# Mutations in a minibinder against the major allergen Dau c 1

The target was the major allergen Dau c 1: MGAQSHSLEITSSVSAEKIFSGIVLDVDTVIPKAAPGAYKSVEVKGDGGAGTVRIITLPEGSPITSMTVRTDAVNKEALTYDSTVIDGDILLGFIESIETHLVVVPTADGGSITKTTAIFHTKGDAVVPEENIKFADAQNTALFKAIEAYLIAN

The starting binder was: SEKLRFEYAKALFEKKPGNAWAILFLAYLILEAEDEKVKKLAKDFYKENKEEFREYFPPHKELLKVIEQ

In silico complex, binder last:
Amino acid sequence: MGAQSHSLEITSSVSAEKIFSGIVLDVDTVIPKAAPGAYKSVEVKGDGGAGTVRIITLPEGSPITSMTVRTDAVNKEALTYDSTVIDGDILLGFIESIETHLVVVPTADGGSITKTTAIFHTKGDAVVPEENIKFADAQNTALFKAIEAYLIAN
Amino acid sequence: SEKLRFEYAKALFEKKPGNAWAILFLAYLILEAEDEKVKKLAKDFYKENKEEFREYFPPHKELLKVIEQ
Repeated sequence: MGAQSHSLEITSSVSAEKIFSGIVLDVDTVIPKAAPGAYKSVEVKGDGGAGTVRIITLPEGSPITSMTVRTDAVNKEALTYDSTVIDGDILLGFIESIETHLVVVPTADGGSITKTTAIFHTKGDAVVPEENIKFADAQNTALFKAIEAYLIAN
Repeated sequence: SEKLRFEYAKALFEKKPGNAWAILFLAYLILEAEDEKVKKLAKDFYKENKEEFREYFPPHKELLKVIEQ
């Protein structure tokens, strides 16, 4: 069983508290407004705190069609969000889970940096190809920029 | 590569024109691409198809405003 770590940082002019609210606390209402159609469906089981499960289906034509994400922890003071992808074809048949740790950090100019670390827990000595990781980074950043544009205007 | 992501966005737009990921990936490339050739391709593709993007994605108005600046 292997573990493979990857990090992504996204800088924004939007404050850390506003980013955290948009991408974590209010995510279920923000994404449909900021990036309509990015998800075909999202079924939320829980109240948004630890134990909440989101079953996400992506639109036709996407290389990944589903993912199931469990919220492990939310800390409003620290602006941290921990979650785990526990099911879906996003796991490529050889990933057992993707453990994600997110923090939003304020910058001196009033903006923020969103730092995400993903830990891929793989079967045997399987390795997640770098192109799959780069594609995921592109998707995550694309969605972030749409949310950011929405938050700037609202 | 960033070129492959551009070709993916272009293919989505041409073959599945209402798919939101066409504009999401294209906007990402316009805003964030490190390869200047890919950034130019993405900007040019948006400019050439601007009215169609606005027709297909009016709910994405904030994102469209940002990439048009």

All structures and outcomes described here are predictions from a structural model, plausible but unverified by experiment.

## Y8V/H60F

Binder Y8, in helix 1, hydrogen-bonded to the backbone of target G61 and packed against P63 and F135. Binder H60, in a loop, touched target A35 and P36 and hydrogen-bonded to the latter's backbone. For Y8V/H60F, predicted affinity fell far below that of the parent sequence, meaning the best design so far. V8 made no stable contact, while F60 kept the packing without the hydrogen bond. Either loss could have been responsible.

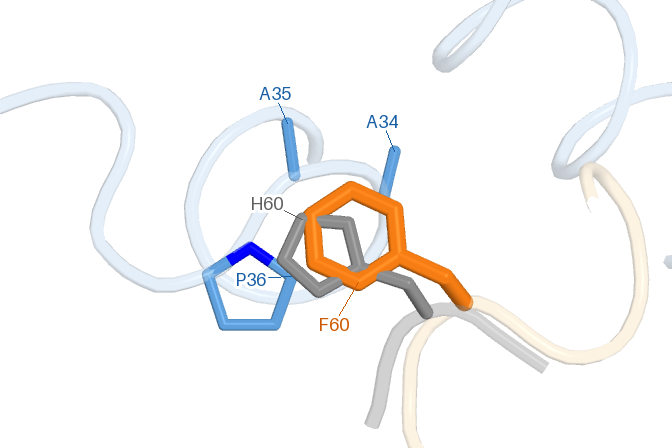
H60F beside target A34, A35 and P36, with the old side chain gray, the new one orange and target residues blue. Only one of the repeated predictions is pictured each time, with dashes for its possible hydrogen bonds; the discussion ignores those that don't recur across predictions.

## H60F

This design changed only binder H60, the neighbor of target A35 and P36. It was predicted to associate about as readily as the parent sequence and was not retained. F60 packed against both residues, suggesting that the histidine's hydrogen bond was dispensable and that Y8V had caused the preceding decline.

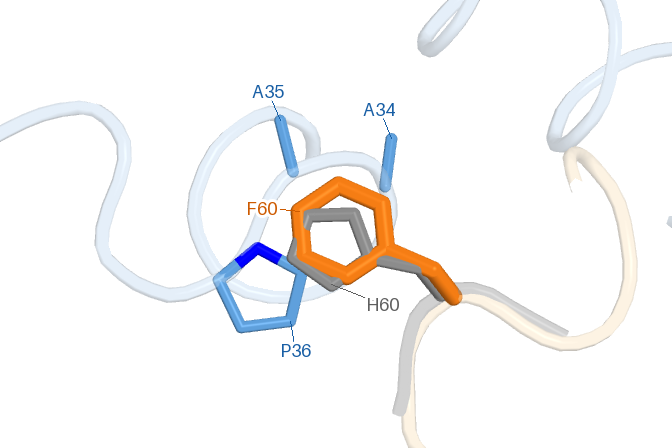
H60F with target A34, A35 and P36.

## E32R

Binder E32, in helix 2, packed against target K145 and formed a salt bridge with it. In the model, E32R looked like a far worse binder than the parent sequence. It could not be placed reliably, probably because charge reversal turned attraction to the lysine into repulsion.

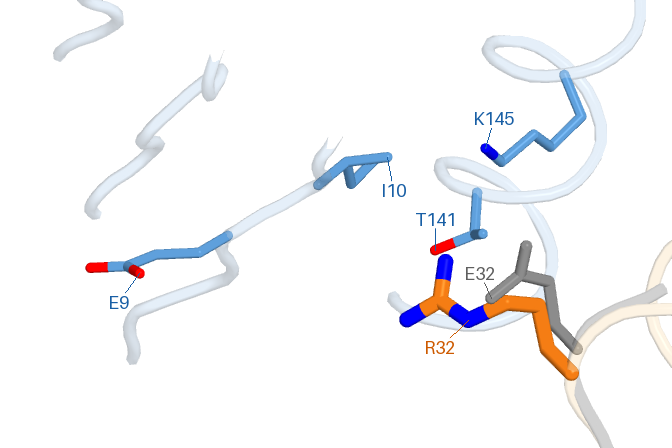
E32R near target T141 and K145.

## W21H/H60I

Binder W21, in helix 2, hydrogen-bonded to the backbone of target A38 and packed against target A38, P59 and Q139. Binder H60 met target A35 and P36. For W21H/H60I, computed affinity declined sharply, and no dependable binding geometry emerged. Loss of the broad tryptophan ring was a plausible cause, although neither mutation was tested alone.

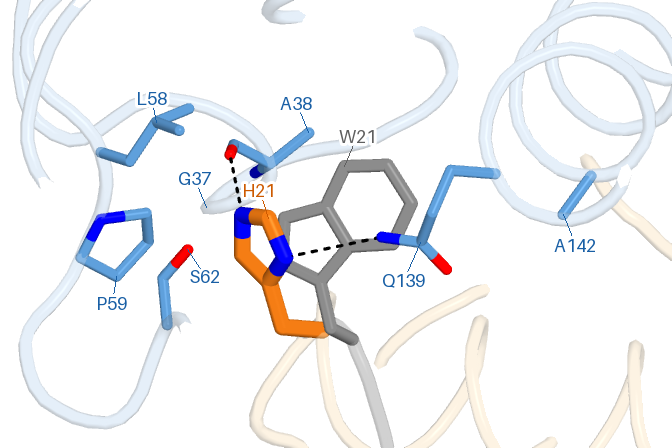
W21H among target A38, P59 and Q139.

## L31Q

Binder L31, in helix 2, rested against target K145. The L31Q variant was expected to associate less readily than the parent sequence. Q31 only grazed the lysine, whose hydrocarbon stem probably suited leucine better than a polar amide.

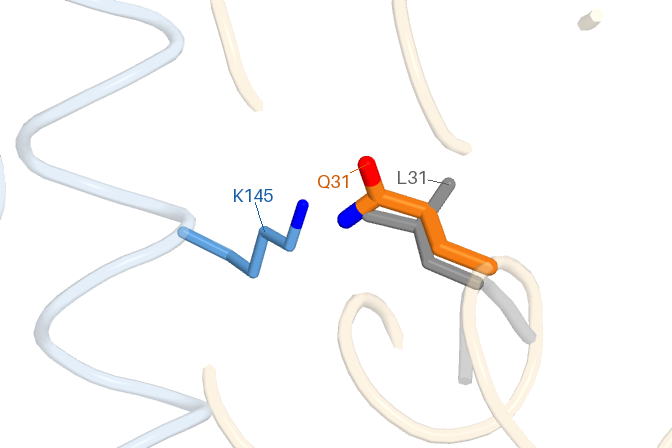
L31Q beside target K145.

## R5E/E32W

Binder R5, in helix 1, formed a salt bridge with target E131 and touched A138, while binder E32 paired with target K145. As modelled, R5E/E32W looked like a worse binder than the parent sequence. E5 merely brushed the target, and W32 packed against K145 without a salt bridge, while binder L31 lost contact with that lysine. Removing the charge pairs probably contributed.

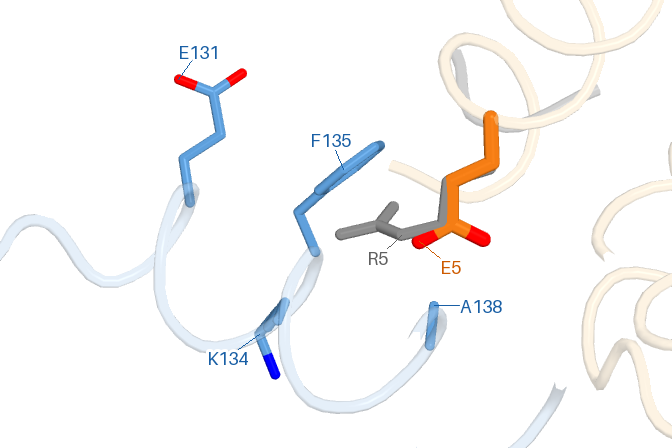
R5E with target E131, K134, F135 and A138.

## N19I/W21M

Binder N19, in the loop before helix 2, hydrogen-bonded to the backbone of target E60, and binder W21 lay against target A38, P59 and Q139. For N19I/W21M, predicted affinity dropped steeply. The binder's placement became uncertain, perhaps because neither new side chain could reproduce the original hydrogen bonding.

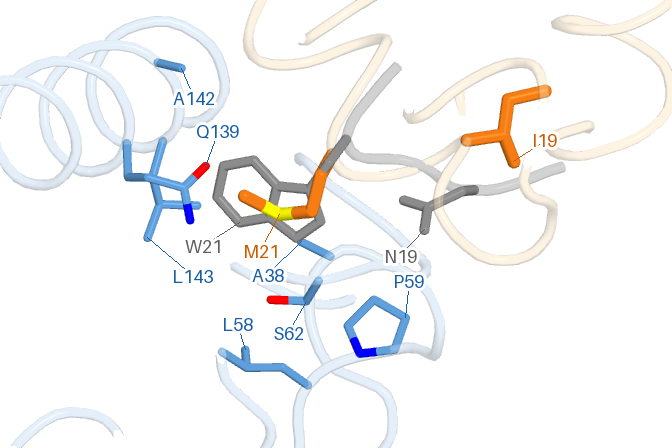
N19I/W21M near target A38, P59, S62 and Q139.

## N19H/L63Q

Binder N19 engaged the backbone of target E60, and binder L63, in helix 4, packed against target A146. N19H/L63Q was predicted to associate far less readily than the parent sequence. H19 kept its bond and added hydrogen bonding to target S62, but Q63 lost steady contact, the binder shifted, and its Y8 no longer bonded to target G61. The new contacts apparently could not offset these disruptions.

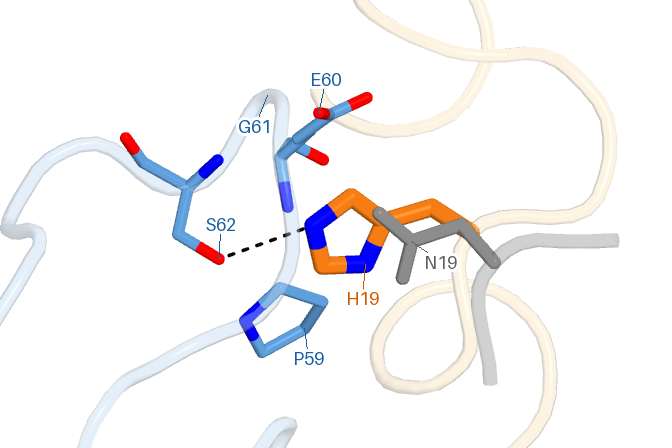
N19H beside target P59, E60, G61 and S62.

## P59G/H60F

The binder's own P59 touched target P36, and its loop neighbor H60 met target A35 and P36. In the model, P59G/H60F looked like a far better binder and became the parent sequence. G59 lightly brushed target K33, A34 and P36, F60 preserved the histidine's packing, and binder L24 gained contact with target A142.

H60F alone had produced that same L24 contact without benefit, so the gain probably required glycine, alone or together with phenylalanine. Replacing a rigid proline may have let the loop settle more comfortably.

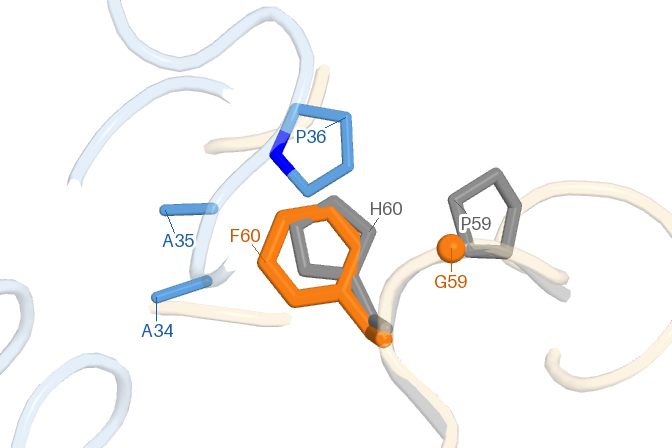
P59G/H60F beside target A34, A35 and P36.

## N19F/L63W

In the new parent sequence, N19 touched target P59 and bonded to the backbone of E60, while binder L63 packed against target A146 and A149. For N19F/L63W, computed affinity declined greatly. No reliable complex emerged, suggesting that one or both sites could not accommodate a bulky aromatic group.

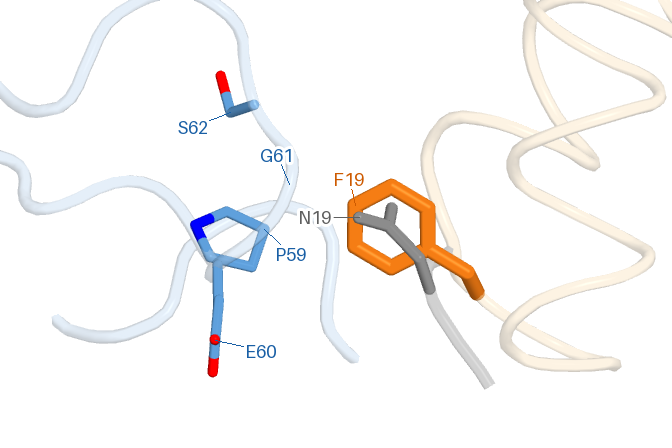
N19F with target P59, E60, G61 and S62.

## R5K/Y8F

Binder R5 now only skimmed the target, while binder Y8 still bonded to target G61 and packed against P63 and F135. R5K/Y8F was expected to associate about as readily as the parent sequence and was not retained. K5 touched target A138, and F8 kept only the contact with target P63. Compared with valine earlier, this suggested that the ring at position 8 mattered more than its hydroxyl.

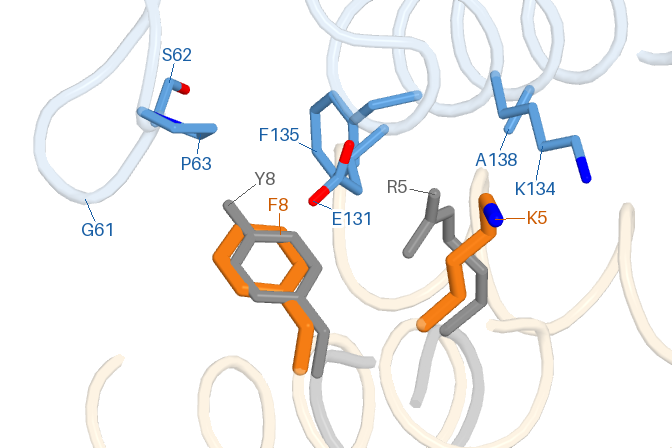
R5K/Y8F near target G61, P63, F135 and A138.

## L24A

Binder L24, in helix 2, packed against target A142. As modelled, L24A looked like a much poorer binder than the parent sequence, and its position on the target was unresolved. Alanine was probably too short to fill the space over this small hydrophobic residue.

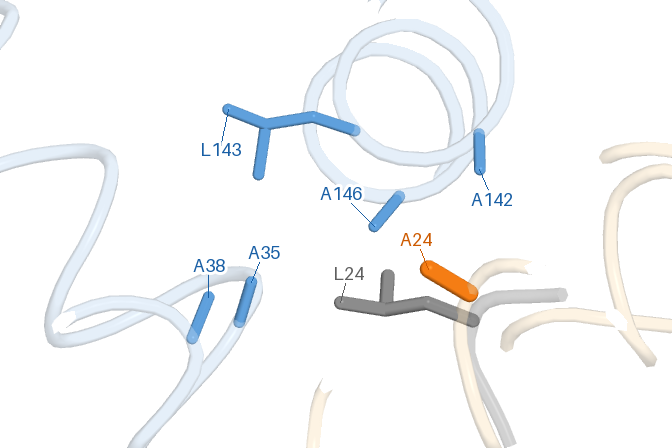
L24A, laid onto the parent's pose, with target A35, A38, A142, L143 and A146.

## S1K/L24V

The binder's terminal S1 made glancing contact with target E131, and its L24 met target A142. For S1K/L24V, predicted affinity fell sharply, with no trustworthy bound arrangement. Valine's shorter reach would fit the L24A result, although an effect of S1K could not be excluded.

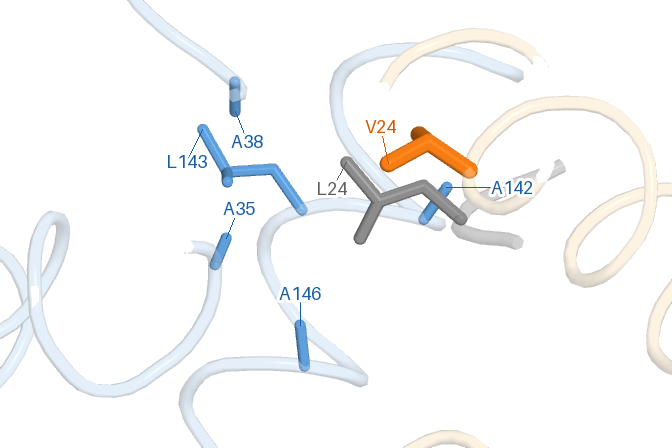
L24V among target A35, A38, A142, L143 and A146.

## F25H

Binder F25, in helix 2, lay against target F135, A138 and Q139. F25H was predicted to associate far less readily than the parent sequence. H25 retained the other contacts but lost F135, suggesting that a smaller, more polar ring was a poor partner for the target's phenylalanine.

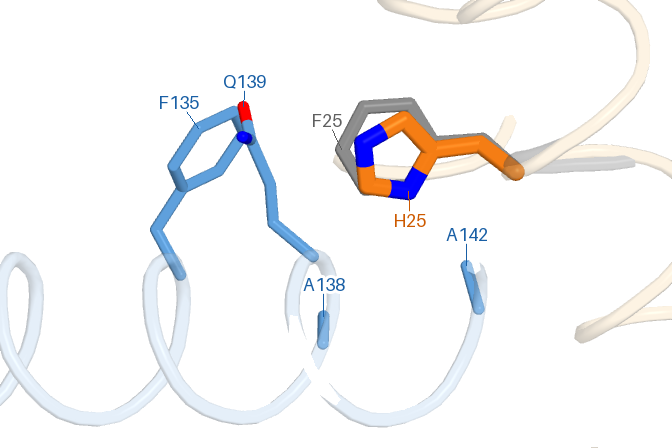
F25H with target F135, A138, Q139 and A142.

## L31F

Binder L31 packed against target K145. In the model, L31F looked like a worse binder than the parent sequence. F31 kept that contact, so local packing did not explain the decline. Farther away, binder K16 lost a salt bridge to target E60 and binder N19 lost contact with target P59, possibly an indirect effect of the larger ring.

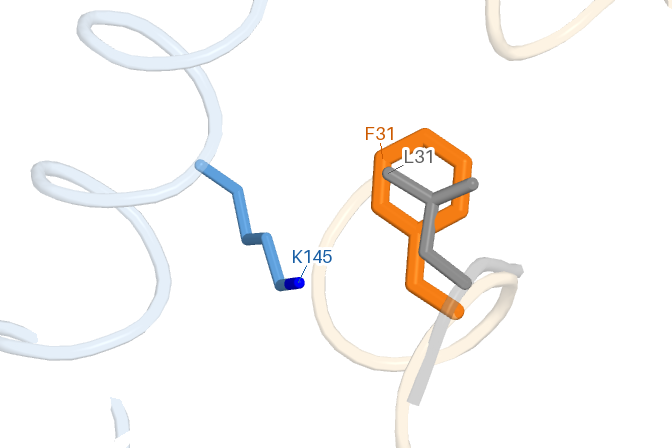
L31F beside target K145.

## Y8M/W21Y

Binder Y8 contacted target G61, P63 and F135, while binder W21 contacted target A38, L58, P59 and Q139. For Y8M/W21Y, computed affinity declined steeply, and the binding mode was uncertain. Methionine lacked a ring and tyrosine differed from tryptophan in shape and hydrogen-bond geometry, so either could have spoiled the fit.

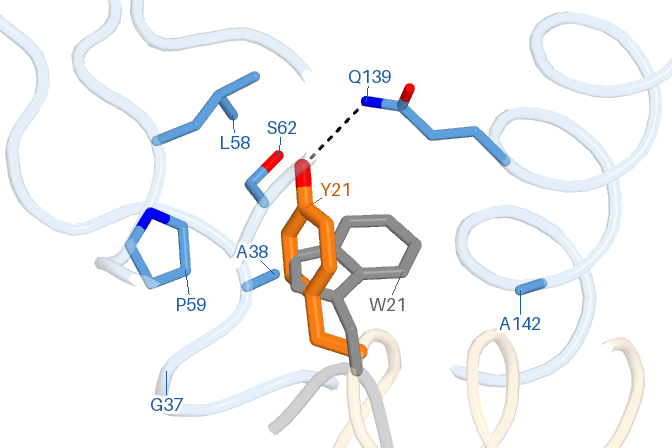
W21Y among target A38, L58, P59 and Q139.

## N19K

Binder N19 packed against target P59 and bonded to the backbone of E60. N19K was expected to associate much less readily than the parent sequence. K19 kept the hydrogen bond but lost the packing, and the salt bridge between binder K16 and target E60 disappeared. A second long, positive side chain may have disturbed this loop.

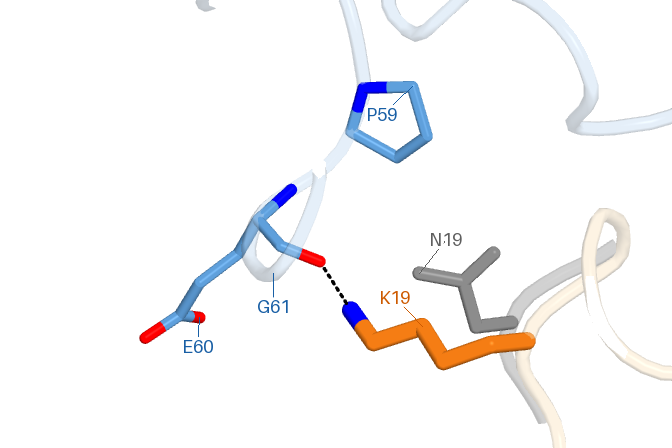
N19K beside target P59, E60 and G61.

## E62P

Binder E62, in helix 4, lay against target A149, Y150 and A153. As modelled, E62P looked like a better binder and became the parent sequence. P62 touched the same residues, so contacts alone did not explain the gain. Proline may have suited this largely nonpolar patch better than glutamate, or stiffened the start of the helix.

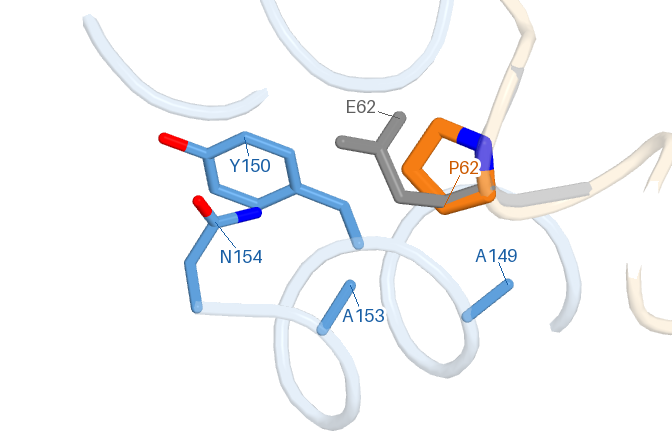
E62P with target A149, Y150, A153 and N154.

## R5L/A11W

In helix 1, binder R5 touched target A138, while binder A11 had no stable target contact. For R5L/A11W, predicted affinity improved over the parent sequence, and both mutations were kept. L5 packed against target F135 and W11 reached target G61, although binder L24 lost contact with target A35. Added nonpolar packing probably helped, but the two contributions were not separated.

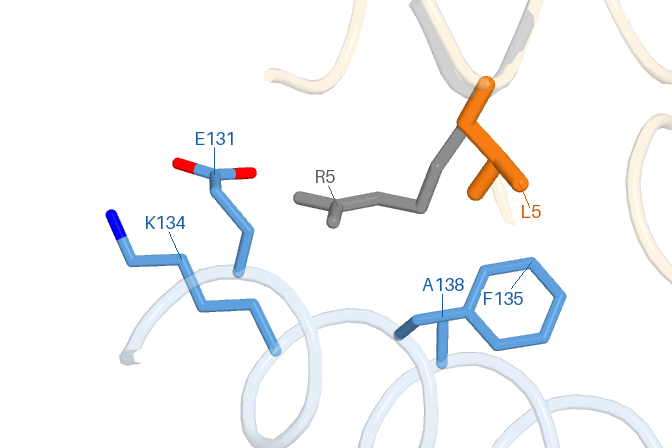
R5L near target E131, K134, F135 and A138.

## R5L/A11W/P59G/H60F/E62P

The best design overall, predicted to bind far better than the starting sequence, was: SEKLLFEYAKWLFEKKPGNAWAILFLAYLILEAEDEKVKKLAKDFYKENKEEFREYFPGFKPLLKVIEQ

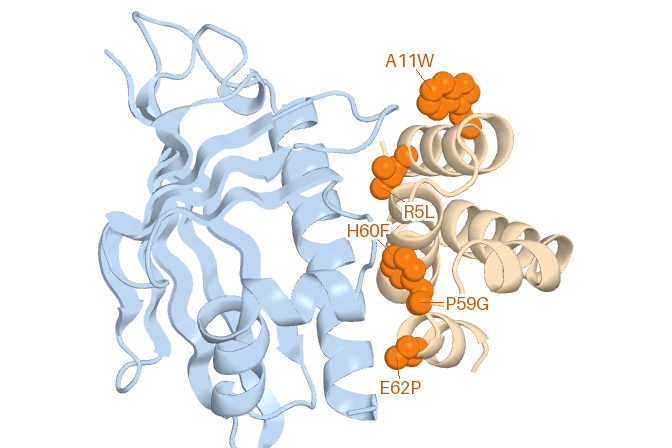
The whole final complex, with the target pale blue, the binder pale orange and side chains differing from the start as orange spheres.

## What the predictions favored

The predictions favored a hydrophobic face on binder helix 2: tryptophan at 21 against target A38, P59 and Q139, leucine at 24 over target A142, and phenylalanine at 25 against target F135. Binder Y28 extended this face but was never varied. Target K145 was best served by leucine at binder position 31 and an acidic residue at 32.

Around the target's 59–63 loop, the preferred binder had an aromatic ring at 8, asparagine at 19, and its K16 paired with target E60. Leucine at 5 and tryptophan at 11 were favored as a pair. Elsewhere on the binder, glycine at 59 with phenylalanine at 60 suited target A35 and P36, while proline at 62 and leucine at 63 covered the alanine-rich end of the target's last helix.

The predictions argued against shortening binder L24, making its F25 or L31 polar, enlarging L31, or placing a positive charge at 19 or 32. Every design that replaced binder W21 or L63 also fared far worse, although each carried a second mutation.